Interviewer: The target is a PTS sugar transporter subunit IIA from Lactobacillales, with this sequence: MIDSDVIHKEIIFLNKELDNKISIVDYILEEAKKNNLISVKDDLKKAVLEREEQISTSIGFDIAMPHGKSDTVLQPFVAFLRTKEGIYWDKDSDETVRMIFLIAVPSENKDNMHLKFISEISKKLLDDEFRQKLLTEENENEVYKLLQSIKQK

The starting design is an 85-residue minibinder: QAADEDRERREELAEEIDEFFEALFRKADEAKKSGPGGPEIKKILEQLLFDPMRFLRLVFRMLRNGDEEIFEEAYEFLEEFREER

Backbone model:
């Protein structure tokens, strides 16, 4: 279940000129720290990148879903970042990514909350129109509304 | 006509996502009820290699291609998460 409290305008980023997984995760988590969503950036960054090393979180259609949990996450959140150009999320793949959904939850995460977020986001991303709006919308408030529409029904 | 078939395919894939994640939640709940000394349900799930990202990659390949052979692969993947058995 995605609650409207996990989508924040301050962690929606459009057309960033970041071109690799590590810099994208670092950028998002630095901004999350500035907005008091996490208390320590490097702890969550390590958790996210270690999870990514197990099995990549790219799923096709320009989408990656990095995620992690840490005691330093002050409240659960889903960040959205769109890169200006397709980037290679995985060094062994010839597919690119443009839409990054970063999912962060506290370590005492009830009922595997991150899995619920992944499930709901993925179901919405099945809709081609939804993906195209996220790829092309230039107004941050409109992207915020799109992301809020992911709410569990 | 073609729009209706795409909608039905998306709805079918959404149901498969729901079933997969319900199975993951059910296994997680069983581990909690067993307590610290219960079976290593988490390790069993990892041994099955049914990481959500691998499953979602299959789902999105089916969305892109629509190939029935890919659907069979997804069904066999889900059978390992069937409730019971």
């Amino acid at each position: 279940m995605i609650d409207s409290d996990v989508i924040h305008k301050e962690i929606i980023f459009l057309n960033k000129e970041l071109d690799n997984k590590i810099s994208i995760v670092d950028y998002i988590l630095e901004e999350a720290k500035k907005n008091n969503l996490i208390s320590v950036k490097d702890d969550l960054k390590k958790a996210v990148l270690e999870r990514e090393e197990q099995i990549s979180t790219s799923i096709g259609f320009d989408i990656a879903m990095p995620h992690g949990k840490s005691d330093t996450v002050l409240q659960p959140f889903v960040a959205f970042l769109r890169t200006k150009e397709g980037i290679y999320w995985d060094k062994d793949s010839d597919e690119t990514v443009r839409m990054i959904f970063l999912i962060a939850v506290p370590s005492e995460n009830k009922d595997n909350m991150h899995l619920k977020f992944i499930s709901e986001i993925s179901k919405k991303l099945l809709d081609d129109e939804f993906r195209q709006k996220l790829l092309t919308e230039e107004n941050e408030n409109e992207v915020y509304k799109l992301l809020q529409s992911i709410k569990q029904k | 006509q073609a729009a209706d078939e795409d909608r039905e395919r998306r709805e079918e894939l959404a149901e498969e996502i729901d079933e997969f994640f319900e199975a993951l939640f059910r296994k997680a709940d069983e581990a909690k009820k067993s307590g610290p000394g219960g079976p290593e349900i988490k390790k069993i799930l990892e041994q099955l290699l049914f990481d959500p990202m691998r499953f979602l990659r299959l789902v999105f390949r089916m969305l892109r291609n629509g190939d029935e052979e890919i659907f069979e692969e997804a069904y066999e993947f889900l059978e390992e998460f069937r409730e019971e058995r």

How does it sit on the target?

Designer: The structures and the effects of each swap are inferred from computer predictions, not measured. The binder's first helix lies along a target helix running from Leu115 to Leu126. Its second helix touches that same helix and a target loop spanning Ile55 to Phe61. Binder Asp18 and Asp51 form salt bridges with target Lys123 and Arg51, respectively. Each candidate is compared with the parent sequence, meaning the best design so far.

Interviewer: Would serine in place of the binder's Leu56 disrupt binding?

Designer: Yes, predicted binding is severely disrupted. Leucine reaches from the second helix to target Ile59 and Ser122, linking loop and helix. With serine, the binder cannot be placed reliably, probably because a small polar group leaves that space poorly filled.

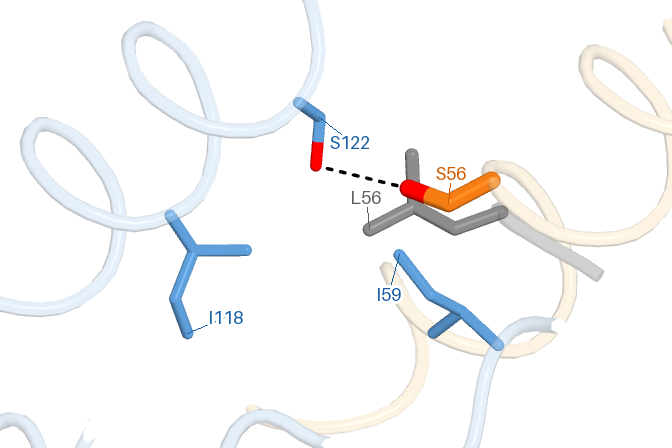
Serine in place of Leu56 near target Ile59, Ile118 and Ser122, with the old side chain gray, the new one orange and target residues blue. These views use one predicted model apiece and draw its polar contacts as dashes; the text goes by what most predictions agree on, which may be fewer bonds.

Interviewer: How would you classify phenylalanine in place of binder Val59: enhancing, neutral or detrimental?

Designer: Strongly detrimental, by prediction. Valine only grazes target Leu126, and phenylalanine makes no consistent target contact. Binder Ile17 also loses target Ser119 and Ser122, so the bulky ring may shift the binder's helices.

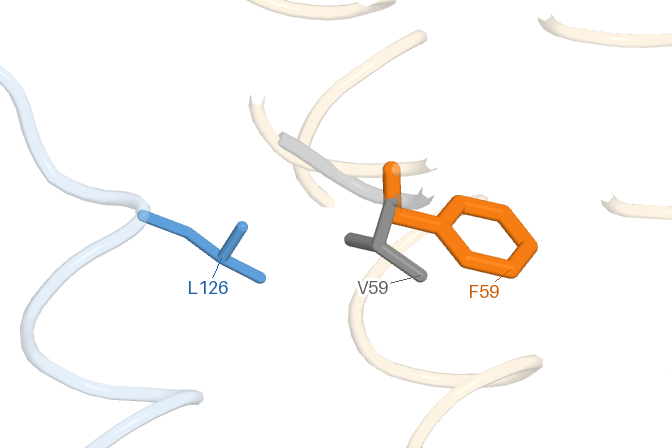
Phenylalanine in place of Val59, with target Leu126.

Interviewer: Consider threonine in place of binder Phe60. Does it raise, lower or preserve binding?

Designer: It lowers predicted binding. The ring spans target Ile59, Phe61, Ser122, Leu125 and Leu126. Threonine keeps the first two and hydrogen-bonds to the Ile59 backbone, but no longer reaches the helix. Binder Leu13 also loses target Leu126. A new salt bridge from binder Arg10 to target Asp128 apparently cannot replace that hydrophobic packing.

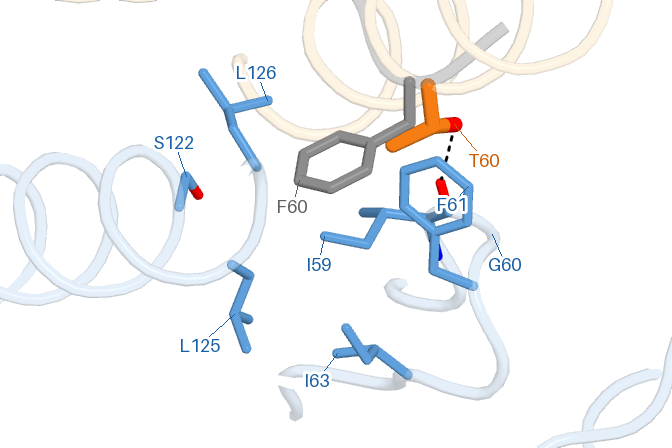
Threonine in place of Phe60, with target Ile59, Phe61, Ser122, Leu125 and Leu126.

Interviewer: Would lysine in place of binder Phe21 disrupt binding?

Designer: Yes, the predicted loss is large. Phenylalanine rests on target Leu115, Ile118 and Ser119, whereas lysine yields no dependable bound arrangement. Burying a charge against this largely nonpolar patch is probably costly.

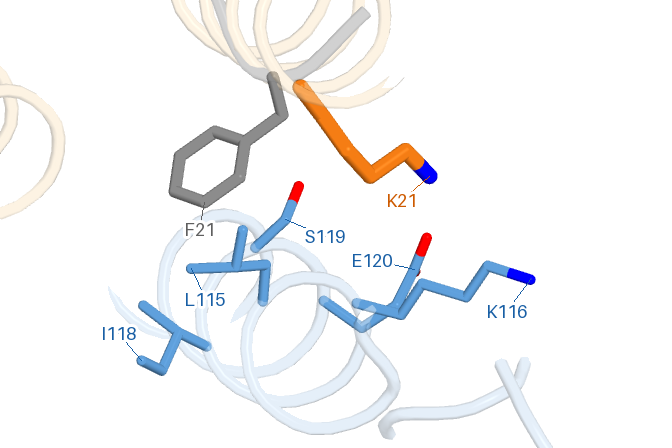
Lysine in place of Phe21, with target Leu115, Lys116, Ile118, Ser119 and Glu120.

Interviewer: Is leucine in place of Phe21 enhancing, neutral or detrimental?

Designer: Detrimental in the prediction, though less so than lysine. Leucine retains only target Ser119. Binder Leu49 and Phe50 gain contacts, but binder Ile17 loses target Ser122 and Leu126, and the salt bridge to target Arg51 goes. Being hydrophobic seems insufficient here without the ring's reach.

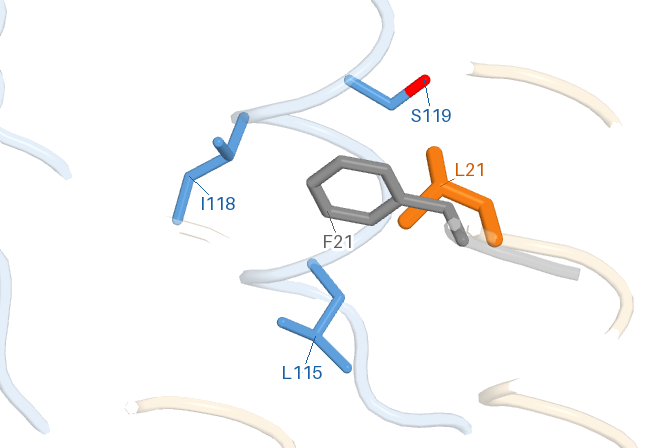
Leucine in place of Phe21, with target Leu115, Ile118 and Ser119.

Interviewer: Take glycine in place of binder Ala28. Does binding rise, fall or hold?

Designer: Predicted binding holds about level. Alanine only brushes target Asn112, and glycine has no regular target contact, so the methyl group seems to contribute little. With no gain, the parent sequence keeps alanine.

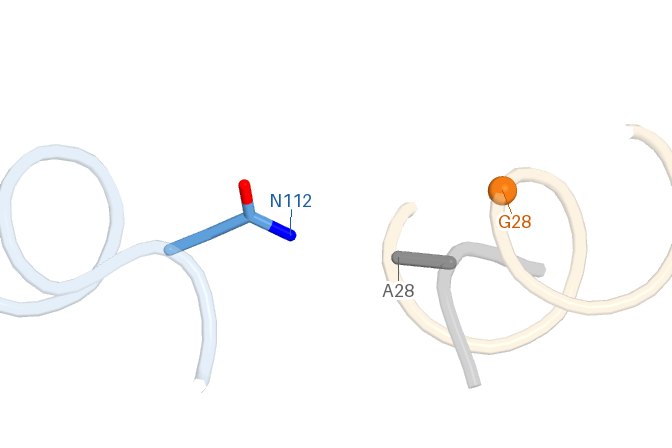
Glycine in place of Ala28, with target Asn112.

Interviewer: Would leucine in place of binder Ile17, together with methionine in place of Leu56, disrupt binding?

Designer: Yes, badly, according to the prediction. Ile17 lies against target Ser119, Ser122, Lys123 and Leu126, and Leu56 also meets Ser122. The candidate has no reliable placement. Both swaps stay hydrophobic, which suggests that shape matters here, but neither can be blamed individually.

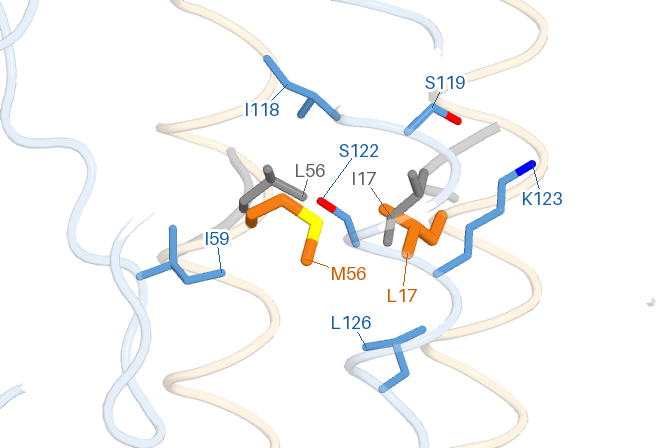
Leucine in place of Ile17 and methionine in place of Leu56, with target Ile59, Ser119, Ser122, Lys123 and Leu126.

Interviewer: How would you classify valine in place of binder Phe21?

Designer: As detrimental to predicted binding. Like leucine, it touches target Ser119 but misses Leu115 and Ile118. Binder Leu49 gains a backbone hydrogen bond to target Arg51, while binder Asp51 loses its salt bridge there and Ile17 loses target Ser122. Again, a smaller side chain appears to unsettle the wider interface.

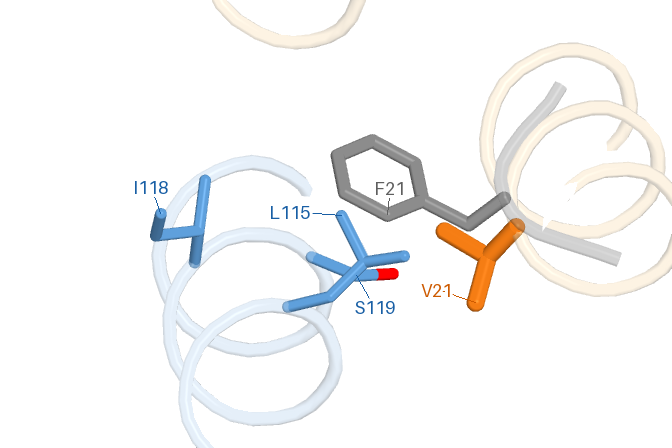
Valine in place of Phe21, with target Leu115, Ile118 and Ser119.

Interviewer: Consider glutamate in place of binder Ala14. What happens to binding?

Designer: It is predicted to stay about the same. Alanine touches target Lys123, and glutamate adds Leu126. Despite the opposite charges, no salt bridge to that lysine appears. The position seems to have room to spare, but the swap is not kept.

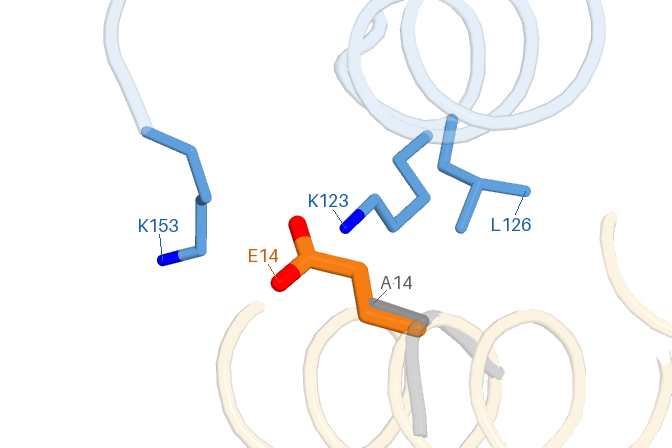
Glutamate in place of Ala14, with target Lys123, Leu126 and Lys153.

Interviewer: Would glycine in place of binder Ala28, plus proline in place of Leu56, disrupt binding?

Designer: Yes, predicted binding falls sharply, and no clear bound arrangement emerges. Glycine alone is tolerated, so proline is the likely cause. It removes the leucine that meets target Ile59 and Ser122, and its backbone cannot donate the hydrogen bond a helix normally needs.

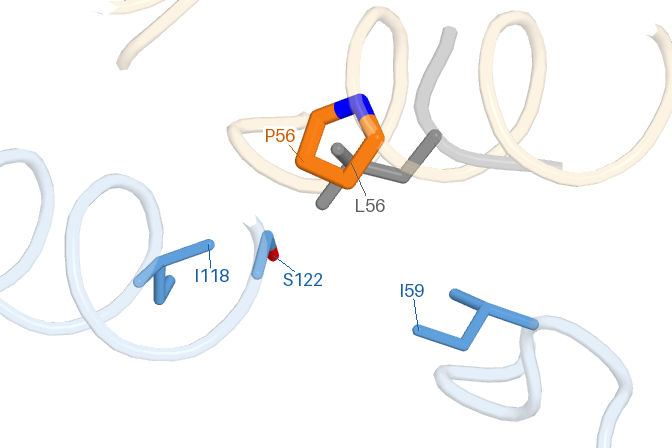
Proline in place of Leu56, with target Ile59, Ile118 and Ser122.

Interviewer: Classify serine in place of binder Phe21 with alanine in place of Phe60.

Designer: Strongly detrimental in the prediction, with the binder's position left uncertain. The pair removes the rings covering target Leu115 and Ile118 at one end of the helix and Leu125 and Leu126 at the other. Their shares cannot be separated, though shrinking either residue hurts in other candidates.

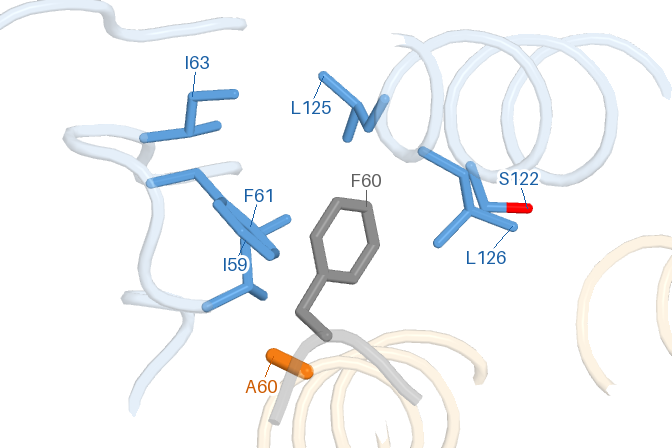
Alanine in place of Phe60, with target Ile59, Phe61, Ile63, Ser122, Leu125 and Leu126.

Interviewer: Consider valine in place of binder Leu56 and methionine in place of Arg57. Do they raise, lower or preserve binding?

Designer: They roughly preserve predicted binding. Valine still reaches target Ile59 and Ser122. Methionine keeps arginine's contact with Ile59 but loses its hydrogen bonds to the backbone of target Ser56 and Ser58. Binder Pro52 settles against target Leu115, while the salt bridge to target Arg51 goes. A smaller branched hydrophobe can apparently serve at 56, at least in this pairing. The parent sequence stays.

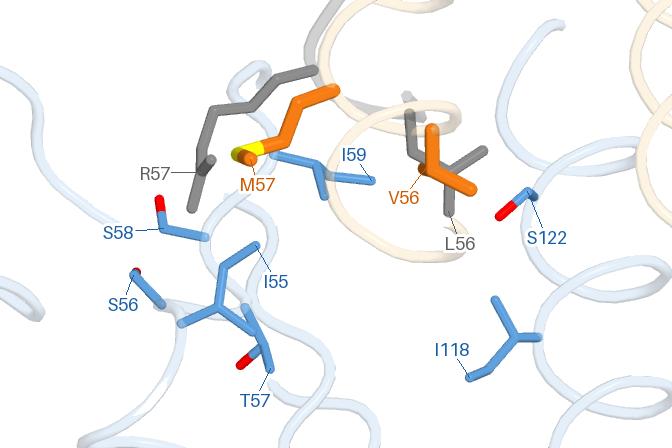
Valine in place of Leu56 and methionine in place of Arg57, with target Ile55 through Ile59, Ile118 and Ser122.

Interviewer: Would leucine in place of binder Arg54 and isoleucine in place of Arg64 disrupt binding?

Designer: Yes, the expected loss is large, and the binder has no trustworthy placement. Arg54 lies on target Ile55, and Arg64 on target Phe61. Those contacts don't explain why hydrophobic replacements fare so poorly. Losing two positive charges from an acidic binder may matter.

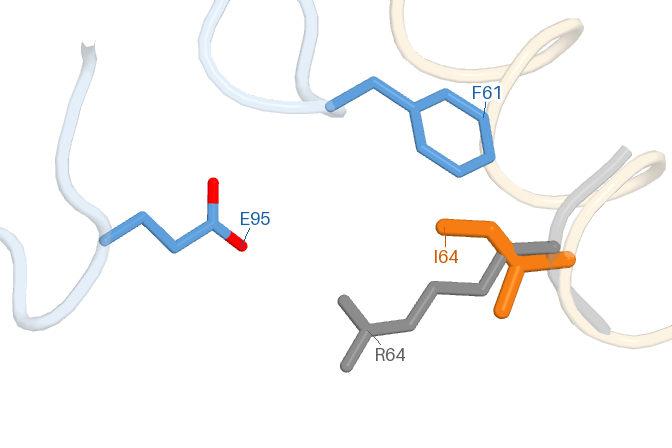
Isoleucine in place of Arg64, with target Phe61 and Glu95.

Interviewer: Is lysine in place of binder Phe21, with phenylalanine in place of Met53, enhancing, neutral or detrimental?

Designer: Severely detrimental, by prediction, with no settled complex. Met53 normally touches target Thr57 and Ile118. Since the lysine swap is this damaging alone, we learn only that a ring at 53 does not rescue it.

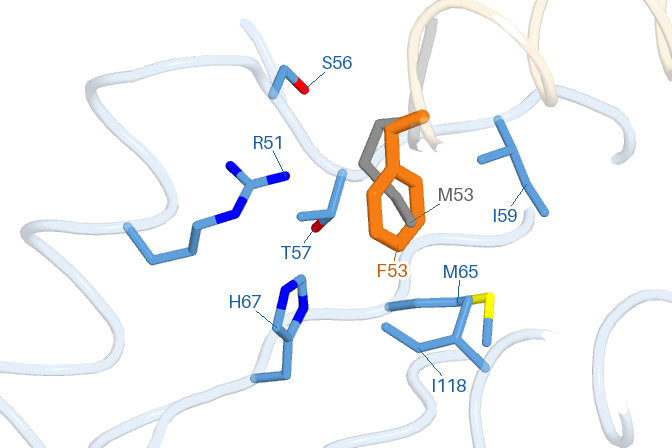
Phenylalanine in place of Met53, with target Arg51, Thr57, Ile59, Met65, His67 and Ile118.

Interviewer: Consider glutamine in place of binder Ile17. Which way does binding go?

Designer: Predicted binding drops steeply, and the binder's placement becomes unreliable. Isoleucine fits among target Ser119, Ser122, Lys123 and Leu126. Although several of those are polar, the site seems to favor a compact nonpolar shape over a flexible amide that needs hydrogen-bond partners.

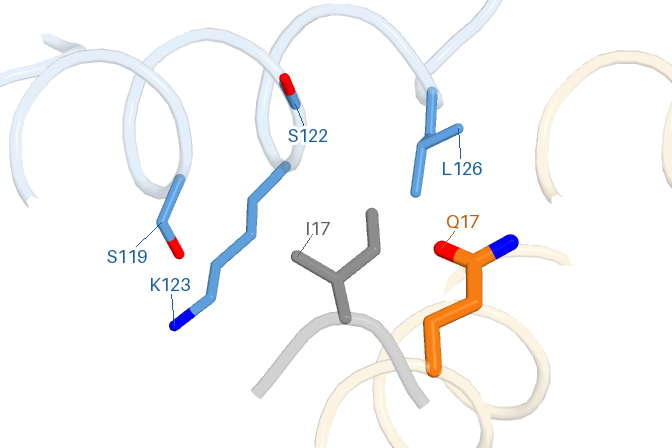
Glutamine in place of Ile17, with target Ser119, Ser122, Lys123 and Leu126.

Interviewer: Would valine in place of binder Arg54 and histidine in place of Arg57 disrupt binding?

Designer: Yes, predicted binding weakens. Valine still touches target Ile55 and histidine still touches Ile59, but the hydrogen bonds to the target loop's backbone vanish. The candidate with methionine at 57 loses those too without suffering, so they are an incomplete explanation. Both candidates lacking Arg54 fare poorly, though neither isolates it.

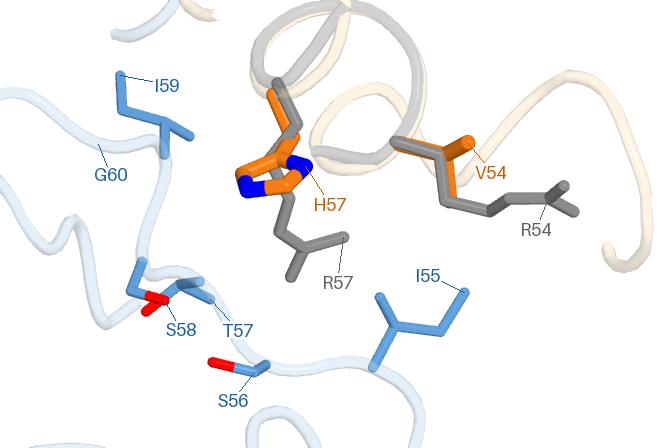
Valine in place of Arg54 and histidine in place of Arg57, with target Ile55 through Gly60.

Interviewer: Classify lysine in place of binder Ala28 together with methionine in place of Glu84.

Designer: Enhancing, in the prediction, and this candidate becomes the parent sequence. Where alanine only skims target Asn112, lysine's long side chain reaches Leu115. Position 84, in the third helix, has no lasting target contact either way. The added packing is a plausible cause, but both swaps also make the binder less negative, and neither is tested alone.

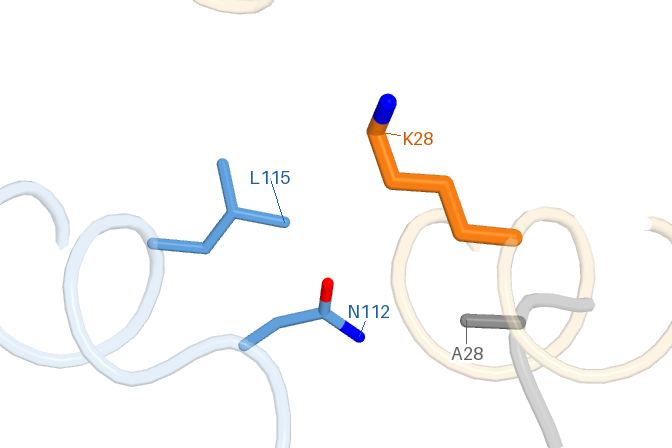
Lysine in place of Ala28, with target Asn112 and Leu115.

Interviewer: On that new parent sequence, does proline in place of binder Arg10 raise, lower or preserve binding?

Designer: It approximately preserves predicted binding. Proline keeps the contact with target Leu126 and loses Asp127, while binder Arg57 slips off target Ile59. Lying early in the first helix, at the interface's edge, may make proline tolerable. It is not carried forward.

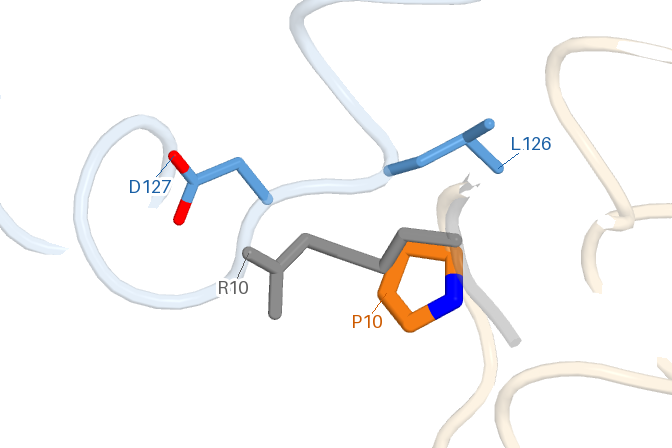
Proline in place of Arg10, with target Leu126 and Asp127.

Interviewer: Would isoleucine in place of binder Pro52 disrupt binding?

Designer: No, it enhances predicted binding, and the swap is kept. Proline grazes target Leu115, and isoleucine only lightly touches Leu115 and Ile118, so direct contact explains little. Binder Leu49 now rests on target Arg51 and binder Phe50 on target Ile55. Binder Lys28 trades target Leu115 for a hydrogen bond to Asn112, binder Leu24 also leaves Leu115, and the salt bridge to Arg51 goes. Replacing proline may let the second helix settle more favorably.

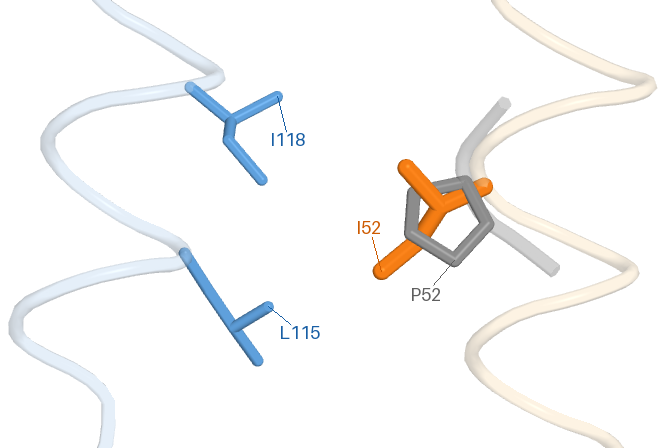
Isoleucine in place of Pro52, with target Leu115 and Ile118.

Interviewer: Which design comes out best overall?

Designer: The one carrying Lys28, Ile52 and Met84: QAADEDRERREELAEEIDEFFEALFRKKDEAKKSGPGGPEIKKILEQLLFDIMRFLRLVFRMLRNGDEEIFEEAYEFLEEFREMR

Its predicted binding is far better than the starting design's, and its interface is modelled with confidence. It also shows salt bridges from binder Lys32 to target Asp111 and from binder Arg64 to target Glu95.

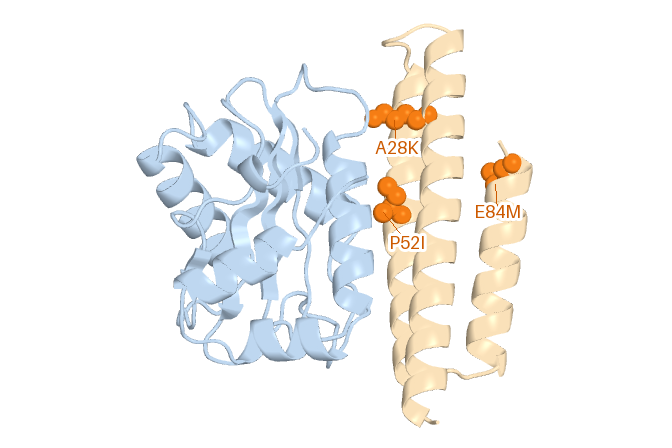
The whole final complex, with the target pale blue, the binder pale orange and side chains that differ from the start as orange spheres.

Interviewer: So what does this target want from a binder?

Designer: The predictions favor closely fitted hydrophobic side chains along the target's Leu115 to Leu126 helix and the neighboring loop. On the binder, that means isoleucine at 17, a large ring at 21 against target Leu115, and another at 60 bridging target Phe61 and Leu126. Position 56 suits a branched hydrophobe against target Ile59, while 59 does better with valine than with a bulky ring.

Around that core, they favor isoleucine over proline at 52, and lysine at 28 alongside methionine at 84. Keeping Arg54 and Arg64 is prudent, though that evidence comes from paired swaps. Positions 10 and 14 look forgiving, and the salt bridge to target Arg51 appears dispensable. The predictions argue against polar or charged residues in the core, proline at 56, and shrinking either ring, even when new contacts appear elsewhere.